Changing a nanobody against NapD

The target is the chaperone NapD from Simiduia, possibly a single domain of it: MATSRIEPAHHIASLVIQFKAEHRTALHHFIDNFTGAEIGVEENSKMVILITSESQQTIVDFIDQVQLRTGVLSANLVYHFSEAETSTQGAQHETA

The starting nanobody, numbered sequentially along its chain as the target is: DVQLVESGGGSVQAGGSLRLSCAASGKTFTLAAVGWFRQAPGKEREGVAAGRISDGSTYYADSVKGRFTVSLDNAENTVYLQMNSLKPEDTALYYCAANRLEIKNPLVDEVYKYWGQGTQVTVSS

Modelled complex:
């Protein structure tokens, strides 16, 4: 194996966040400050957040940080797709 | 997880210089943002200087531009704040902060997860 065993992965996740209406603006501002997080459908004080990242840890860290925000009642992962890059196989196949 | 330890604070006369250090330990290989914040007595904490680890970009509050320089030492997991031409209004408790998430506006304290205990800087006239 000529390449590192630690590989970037491609992760796409969706969260559903329930929040108190009076904290909506602050929550939007918080989420908008993170690269790779996008606010999608929002209704009835629930919002769907799409997260894209090279690391599963980033998704975990985002959920943990959102759950601690004032006015957040819950943050639940509802979809997670991941594709680990097989850089030794993919790079040799693609570039050869 | 991540622990941050500031050092280098102290007392100095106006016009003087100090260099603050922030050593990060633990699972530091995924840090994406590091910043310096300060809080003077009776005031809200404010962002001073910050760095984005992915591209080395630096950010400064208007009140310190041209006087303070933030630098990143990836090999030592250490962030420095060089403070020159210090003024009495720079007197504050200075904090190092970090996050694993990439932050678009890194001078906003509410988006940082990891915080040090702070180091006191006192500038006398």
């Amino acid at each position: 194996m000529a390449t590192s065993r630690i590989e970037p992965a491609h992760h796409i996740a969706s969260l559903v966040i329930q929040f108190k209406a009076e904290h909506r603006t602050a929550l939007h501002h918080f989420i908008d400050n993170f690269t790779g997080a996008e606010i999608g459908v929002e209704e009835n004080s629930k919002m769907v957040i799409l997260i894209t990242s090279e690391s599963q840890q980033t998704i975990v860290d985002f959920i943990d940080q959102v759950q601690l925000r004032t006015g957040v009642l819950s943050a639940n992962l509802v979809y997670h797709f991941s594709e680990a890059e097989t850089s030794t196989q993919g790079a040799q196949h693609e570039t050869a | 997880d991540v622990q941050l330890v500031e050092s280098g604070g102290g007392s100095v006369q106006a016009g003087g210089s100090l260099r603050l250090s922030c050593a990060a330990s633990g699972k530091t290989f995924t840090l994406a943002a590091v910043g310096w914040f300060r809080q003077a007595p009776g005031k809200e904490r404010e962002g001073v200087a910050a760095g984005r680890i992915s591209d080395g970009s630096t950010y400064y509050a208007d009140s310190v531009k041209g006087r303070f320089t933030v630098s990143l030492d990836n090999a030592e997991n250490t962030v420095y704040l060089q403070m020159n031409s210090l003024k009495p209004e720079d007197t504050a408790l200075y904090y190092c902060a970090a996050n694993r998430l990439e932050i678009k506006n890194p001078l906003v304290d509410e988006v940082y997860k990891y915080w040090g205990q702070g180091t006191q800087v006192t500038v006398s006239s």

All structures and binding effects here are computed estimates that experiments would have to confirm.

1. Might N99R + K104A, both in the nanobody's CDR3 loop, make it a weaker binder? Yes, far weaker in the prediction. Originally N99 hydrogen-bonds to target Q65, while K104 lies against target D32, N33 and T35 and hydrogen-bonds to the backbone of the first two. The mutant cannot be placed reliably, so blame cannot be divided between its changes. The starting design remains the template, the best design so far, on which the next mutant is built.

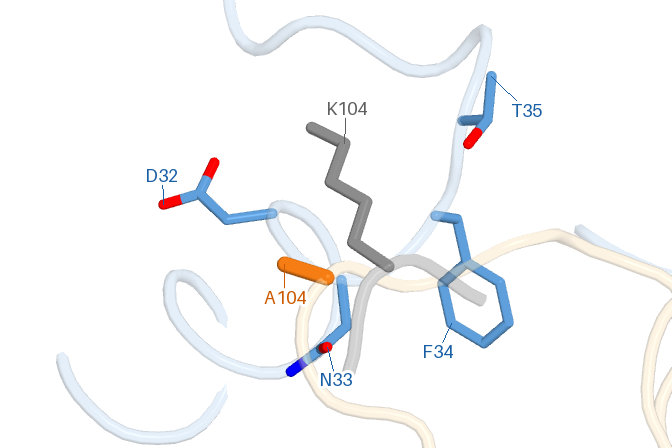
K104A near target D32, N33, F34 and T35, with the mutant laid onto the template's pose, the old side chain gray, the new one orange and target residues blue. Dashes in these pictures mark polar contacts in a single prediction; the text counts only contacts that most of the models share.

2. Does E102Q + N105L in CDR3 raise binding? It doesn't; predicted binding is about flat. Q102 loses the glutamate's packing against target T35 but keeps the backbone-to-backbone hydrogen bond, which needs no particular side chain. L105 only grazes target N33, where N105 made a hydrogen bond through the backbone. Neither change is kept.

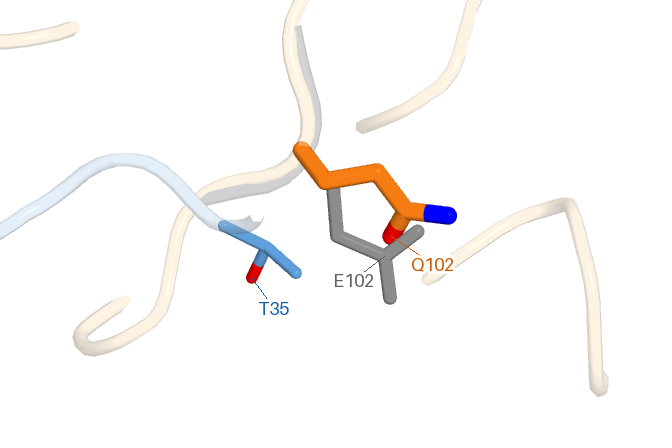
E102Q beside target T35.

3. What does N99D + R100F do to affinity? It reduces it, by the prediction. Aspartate resembles asparagine in shape but adds a negative charge and cannot donate a side-chain hydrogen bond to target Q65. Phenylalanine removes a positive charge from a CDR3 position that skims target Q57 and D61. Either could matter, but no dependable pose emerges, and the template stands.

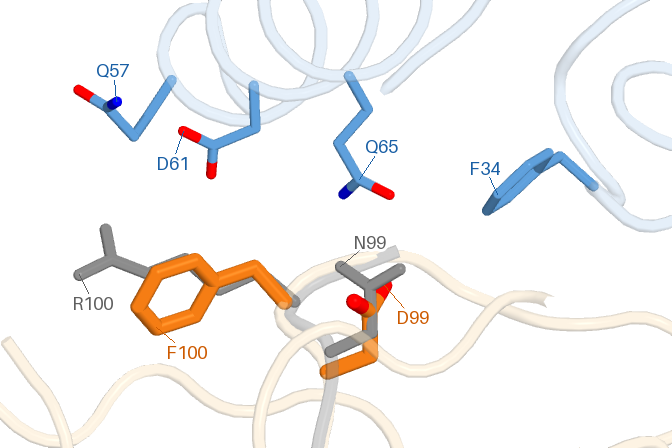
R100F and N99D with target F34, Q57, D61 and Q65.

4. If the template acquires T30S in CDR1, which way would binding move? Upward, the prediction says. Serine keeps the hydroxyl and sheds a methyl group, yet neither residue touches the target steadily, so the contacts do not explain the gain. An indirect effect on loop shape is possible. This mutant becomes the template.

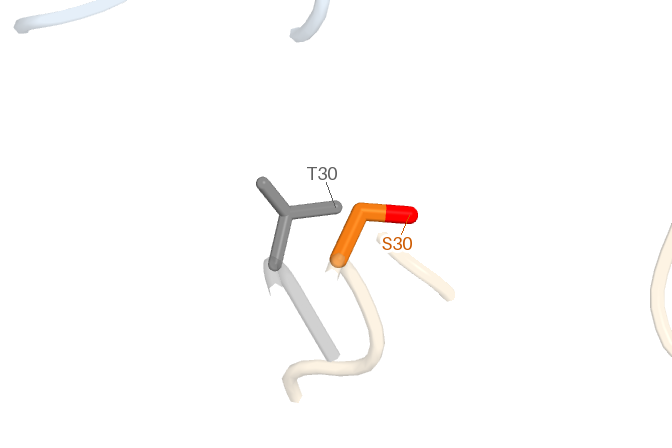
T30S, with no target residue near enough to be drawn.

5. Could E110D + V111P in CDR3 weaken the binder? No, it is predicted to be far stronger. E110, salt-bridged to target R69 in the starting design, only brushes H29, F30 and R69 in the template. The shorter D110 forms that salt bridge. P111 keeps the valine's packing on target N33 and F34 but gives up F30. Proline restricts the backbone and may steady the loop while aspartate places the charge, though their contributions cannot be separated. Both changes join T30S in the template.

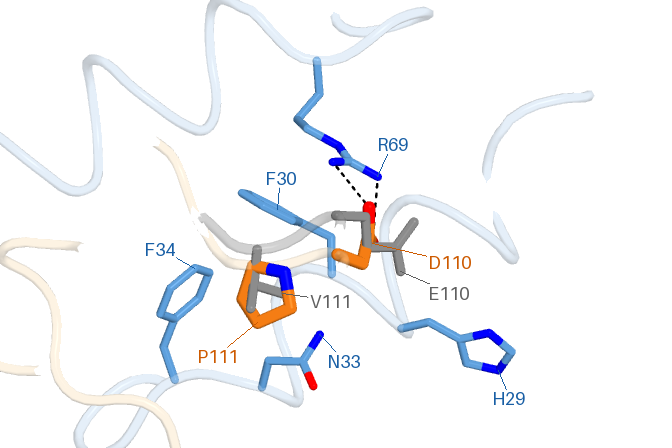
V111P and E110D with target H29, F30, N33, F34 and R69.

6. Does D110L + P111W raise binding? It doesn't; predicted binding falls sharply. L110 trades the salt bridge with target R69 for packing on F30. W111 spreads over target H29, F30, N33 and F34 and adds hydrogen bonds to F30 and Q65. Elsewhere, binder S30 and R100 gain contacts, while L101 loses target D61 and Q65, and K104 loses F34. The added surface apparently fails to repay what is lost, and the template is retained.

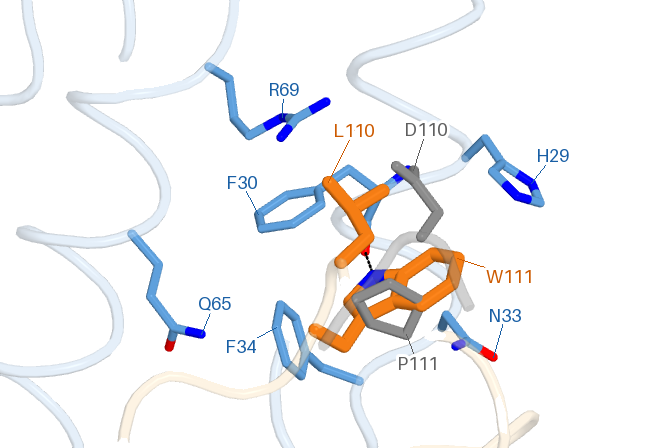
P111W and D110L with target H29, F30, N33, F34, Q65 and R69.

7. What does L101I, also in CDR3, do to affinity? It greatly reduces the predicted affinity. L101 nestles among target F34, T58, D61, F62 and Q65, setting a hydrophobic side chain against two aromatic rings. I101 reaches only F34, T58 and F62, and its neighbours suffer too: N99 loses its bond to Q65, and I103 comes off F34. Isoleucine is the same size but branches nearer the backbone, which suggests that this site reads shape closely. Leucine stays.

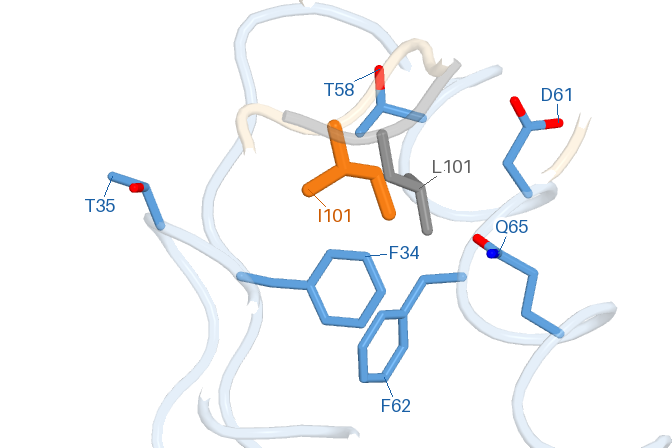
L101I among target F34, T35, T58, D61, F62 and Q65.

8. Supposing the template takes on K104Y + D110Y, where would binding go? Steeply downward, according to the prediction. K104 runs along target N33, F34 and T35 and hydrogen-bonds to the backbone of D32 and N33, while D110 pairs with R69. Two bulky, neutral rings replace these charged side chains, and the mutant finds no trustworthy placement. Either change could be responsible, and both are dropped.

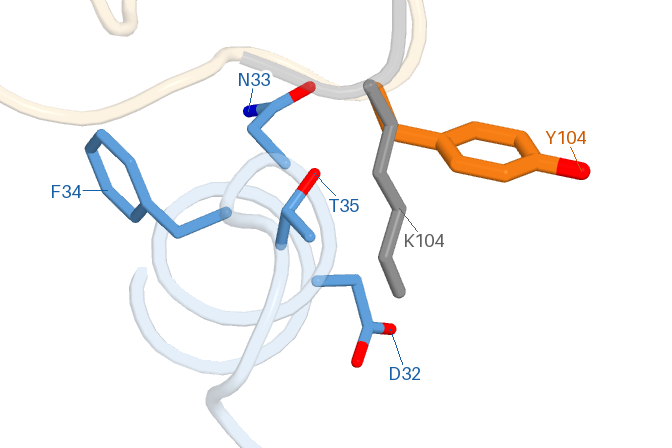
K104Y near target D32, N33, F34 and T35, with the mutant laid onto the template's pose.

9. Might N99D + L101K make this a weaker binder? Yes, the modelled binding is much weaker. Aspartate alters the partner of target Q65, and lysine brings a charge to the spot where leucine meets target F34 and F62. Burying a charge is usually costly, but with two changes and an uncertain pose, that explanation is only an inference. The template is unchanged.

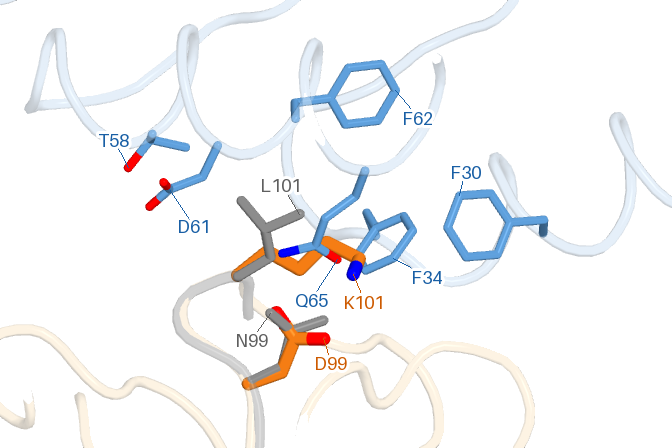
L101K and N99D near target F30, F34, T58, D61, F62 and Q65, with the mutant laid onto the template's pose.

10. Does E102N raise binding? It doesn't; the computed binding is about level. Like glutamine in mutant 2, asparagine loses the packing against target T35 and keeps the backbone hydrogen bond to it. This position seems to work mainly through its main chain, with little need for the negative charge. The template keeps E102.

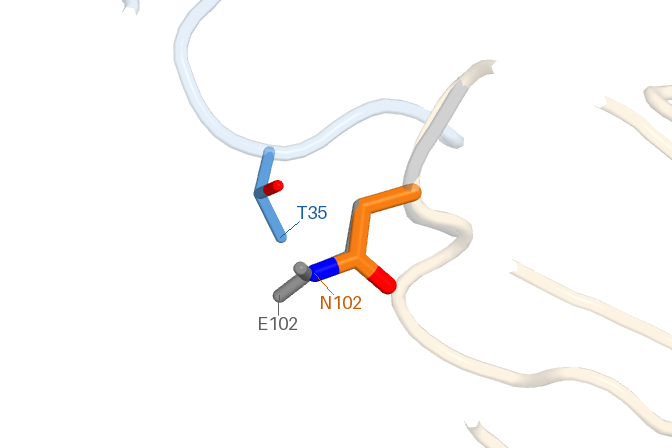
E102N beside target T35.

11. What does L101A do to affinity? It cuts the predicted affinity heavily. Of the leucine's target partners, alanine touches only F34, leaving T58, D61, F62 and Q65. As with isoleucine, N99 loses Q65 and I103 loses F34. Binder R100, P111 and K113 pick up contacts with target Q57, Q65 and D61 respectively, but these apparently cannot replace a well-filled hydrophobic site. The change is discarded.

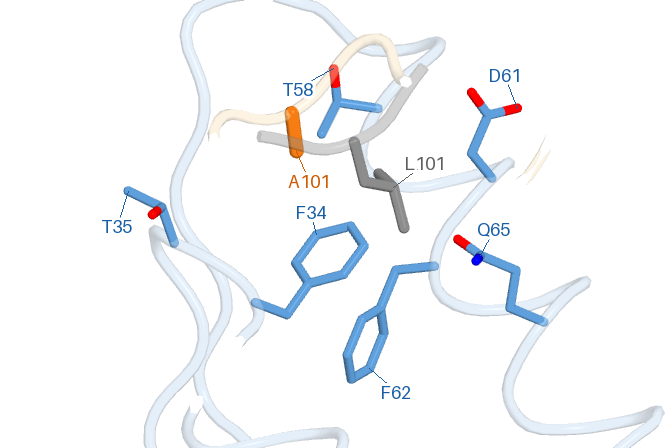
L101A among target F34, T35, T58, D61, F62 and Q65.

12. If the template gains L101W + D110Y, which way would binding move? Far downward, in the prediction. Tryptophan is much larger than the leucine that fits against target F34 and F62, and tyrosine cannot form the salt bridge to target R69. Crowding and the lost charge are both plausible causes, but no reliable pose is available to tell them apart. The template carries on.

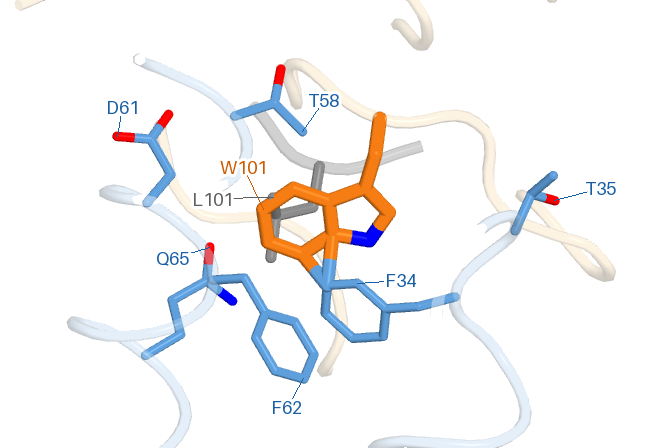
L101W among target F34, T35, T58, D61, F62 and Q65.

13. Would F29L + D110Q leave the binder weaker? Yes, it is predicted to be far weaker. In CDR1, F29 rests against target Q57, whereas L29 makes no lasting contact. The neutral Q110 gives up the salt bridge with target R69 and only skims F30. The nanobody shifts: R100 and P111 gain contacts, but L101 loses target D61 and Q65, and I103 loses F34. Every mutant lacking the charge at 110 has fared badly, though each carries a second change. Neither change is adopted.

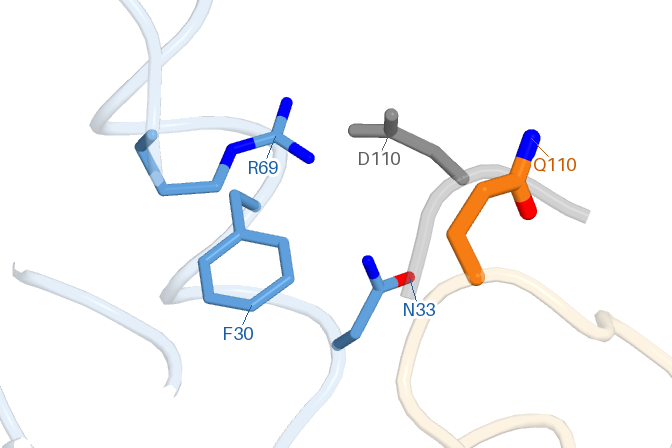
D110Q with target F30, N33 and R69.

14. Does L101T + K104R raise binding? It doesn't; the computed binding drops a long way. Threonine is smaller and more polar than the leucine facing target F34 and F62, and it branches early, like isoleucine. Arginine keeps the lysine's charge but brings a broader tip toward target D32 and N33. The pose is unresolved, and since position 101 is already so sensitive, this says little about arginine alone. The template holds.

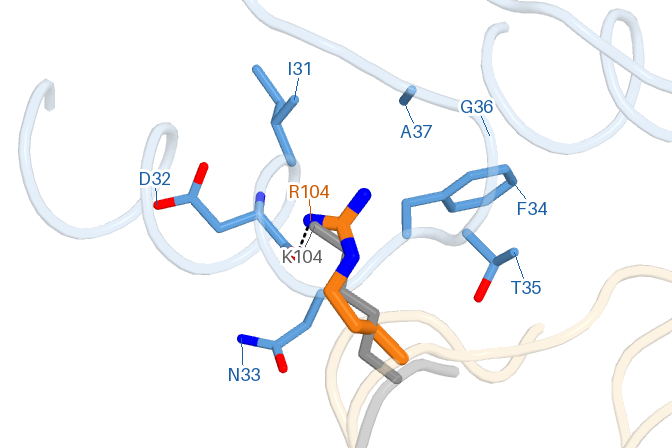
K104R with target I31, D32, N33, F34, T35, G36 and A37.

15. What does N99A do to affinity? It lowers it greatly in the model. Alanine has no amide to hydrogen-bond with target Q65 and makes no steady contact. The pose shifts, with L101 losing target D61 and Q65, and K104 losing F34. Binder D1 and S30 find hydrogen bonds to target Q57 and S55, but D1 also approaches the like charge of D61. N99 may therefore help to seat the whole loop, and it is retained.

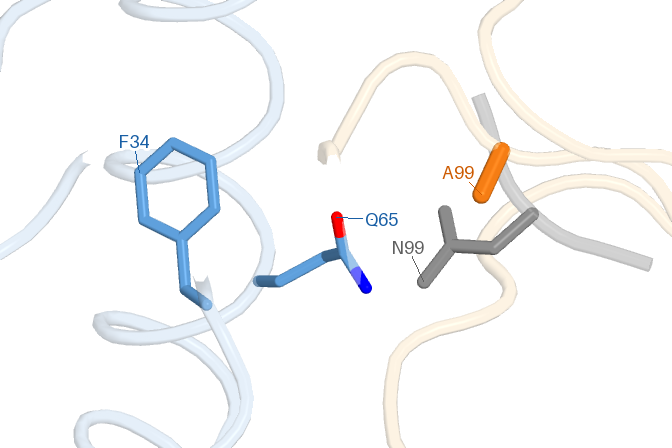
N99A with target F34 and Q65.

16. Were the template to acquire N99W, where would binding head? Sharply downward, by the prediction. A large ring replaces the small amide that bonds to target Q65, and no credible binding arrangement results. With both alanine and tryptophan faring badly as single changes, the position appears to need the size and polarity of asparagine together. The template is left as it is.

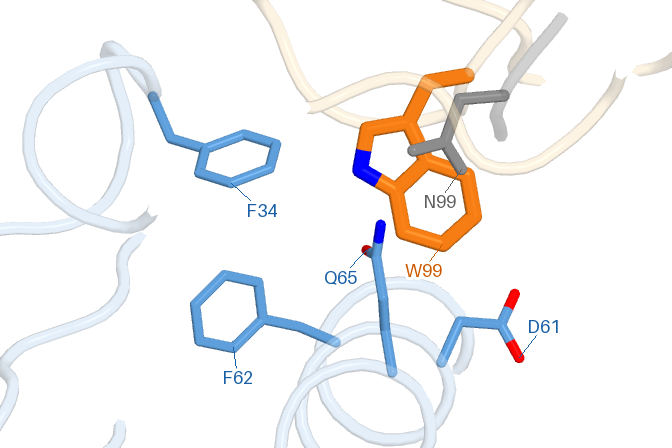
N99W with target F34, D61, F62 and Q65.

17. Might P111D + K113L weaken the binder? Yes, the expected binding is much weaker. Aspartate removes the proline's backbone restraint and puts a charge where it packs on target N33 and F34. Leucine shortens and neutralizes the CDR3 side chain lying against target Q65. The mutant's position is too uncertain to show which matters more, and neither change goes forward.

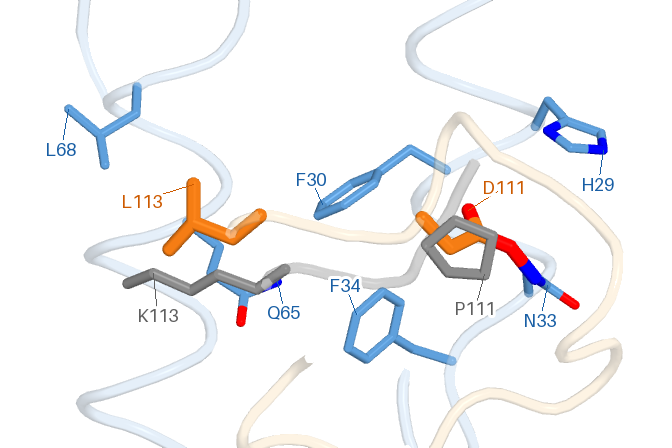
P111D and K113L with target H29, F30, N33, F34, Q65 and L68.

18. Does F29Y raise binding? It doesn't; predicted binding stays about the same. Y29 loses the phenylalanine's contact with target Q57, which binder D1 and R100 take up, with D1 also nearing the like-charged D61. N99 loses its bond to Q65, and L101 loses D61 and Q65. The same losses accompany large drops in other mutants, so they cannot be the whole explanation there. The template keeps F29.

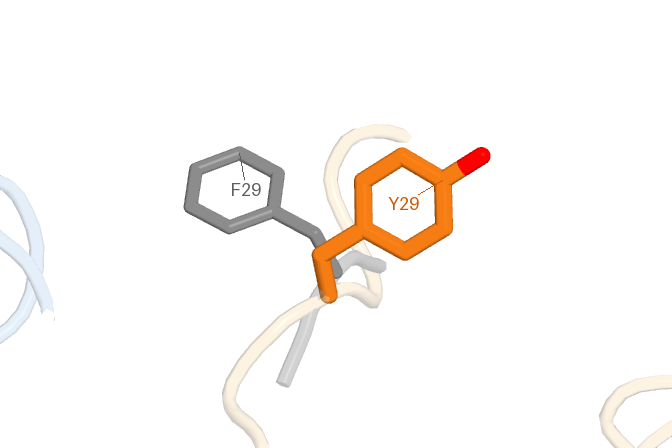
F29Y, with the template laid onto the mutant's pose and no target residue near enough to be drawn.

The best design overall is mutant 5, carrying T30S + E110D + V111P. It is predicted to bind far better than the starting nanobody, with a confidently modelled interface.

Its sequence is: DVQLVESGGGSVQAGGSLRLSCAASGKTFSLAAVGWFRQAPGKEREGVAAGRISDGSTYYADSVKGRFTVSLDNAENTVYLQMNSLKPEDTALYYCAANRLEIKNPLVDDPYKYWGQGTQVTVSS

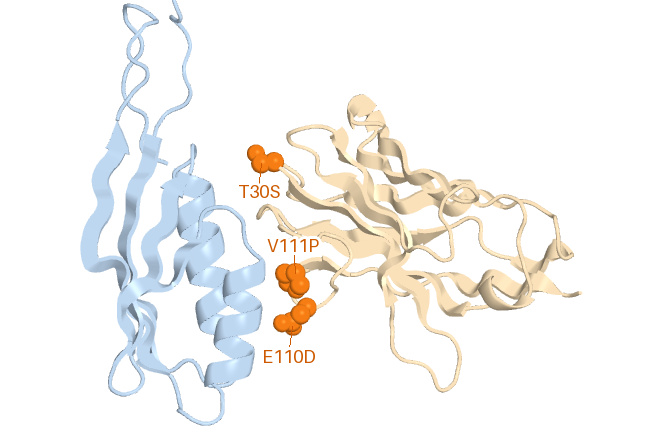
The whole final complex, with the target pale blue, the binder pale orange and the side chains that differ from the start as orange spheres.

The predictions favor a binder whose CDR3 carries nearly the whole interface. Leucine at 101 fills the site around target F34, T58 and F62, and asparagine at 99 faces Q65. Each loses heavily when replaced alone. Aspartate at 110 pairs with target R69, and proline at 111 packs on N33 and F34, although the evidence supports them only as a pair.

Around these, binder I103 covers target F34, K104 follows the stretch from D32 to T35, R100 forms a salt bridge with D61, and K113 rests on Q65. None is tested alone, so keeping them is the cautious choice. Position 102 supplies a backbone bond to target T35 and accepts other polar side chains. In CDR1, position 29 takes phenylalanine or tyrosine, and serine is favored over threonine at 30 for reasons the contacts do not reveal.

The predictions argue against shrinking or rebranching L101 and against swapping N99 for something tiny or bulky. More tentatively, they discourage charge or extra bulk at 101 and 111, and loss of the negative charge at 110. They favor a close fit with well-placed polar groups over simply adding hydrophobic surface.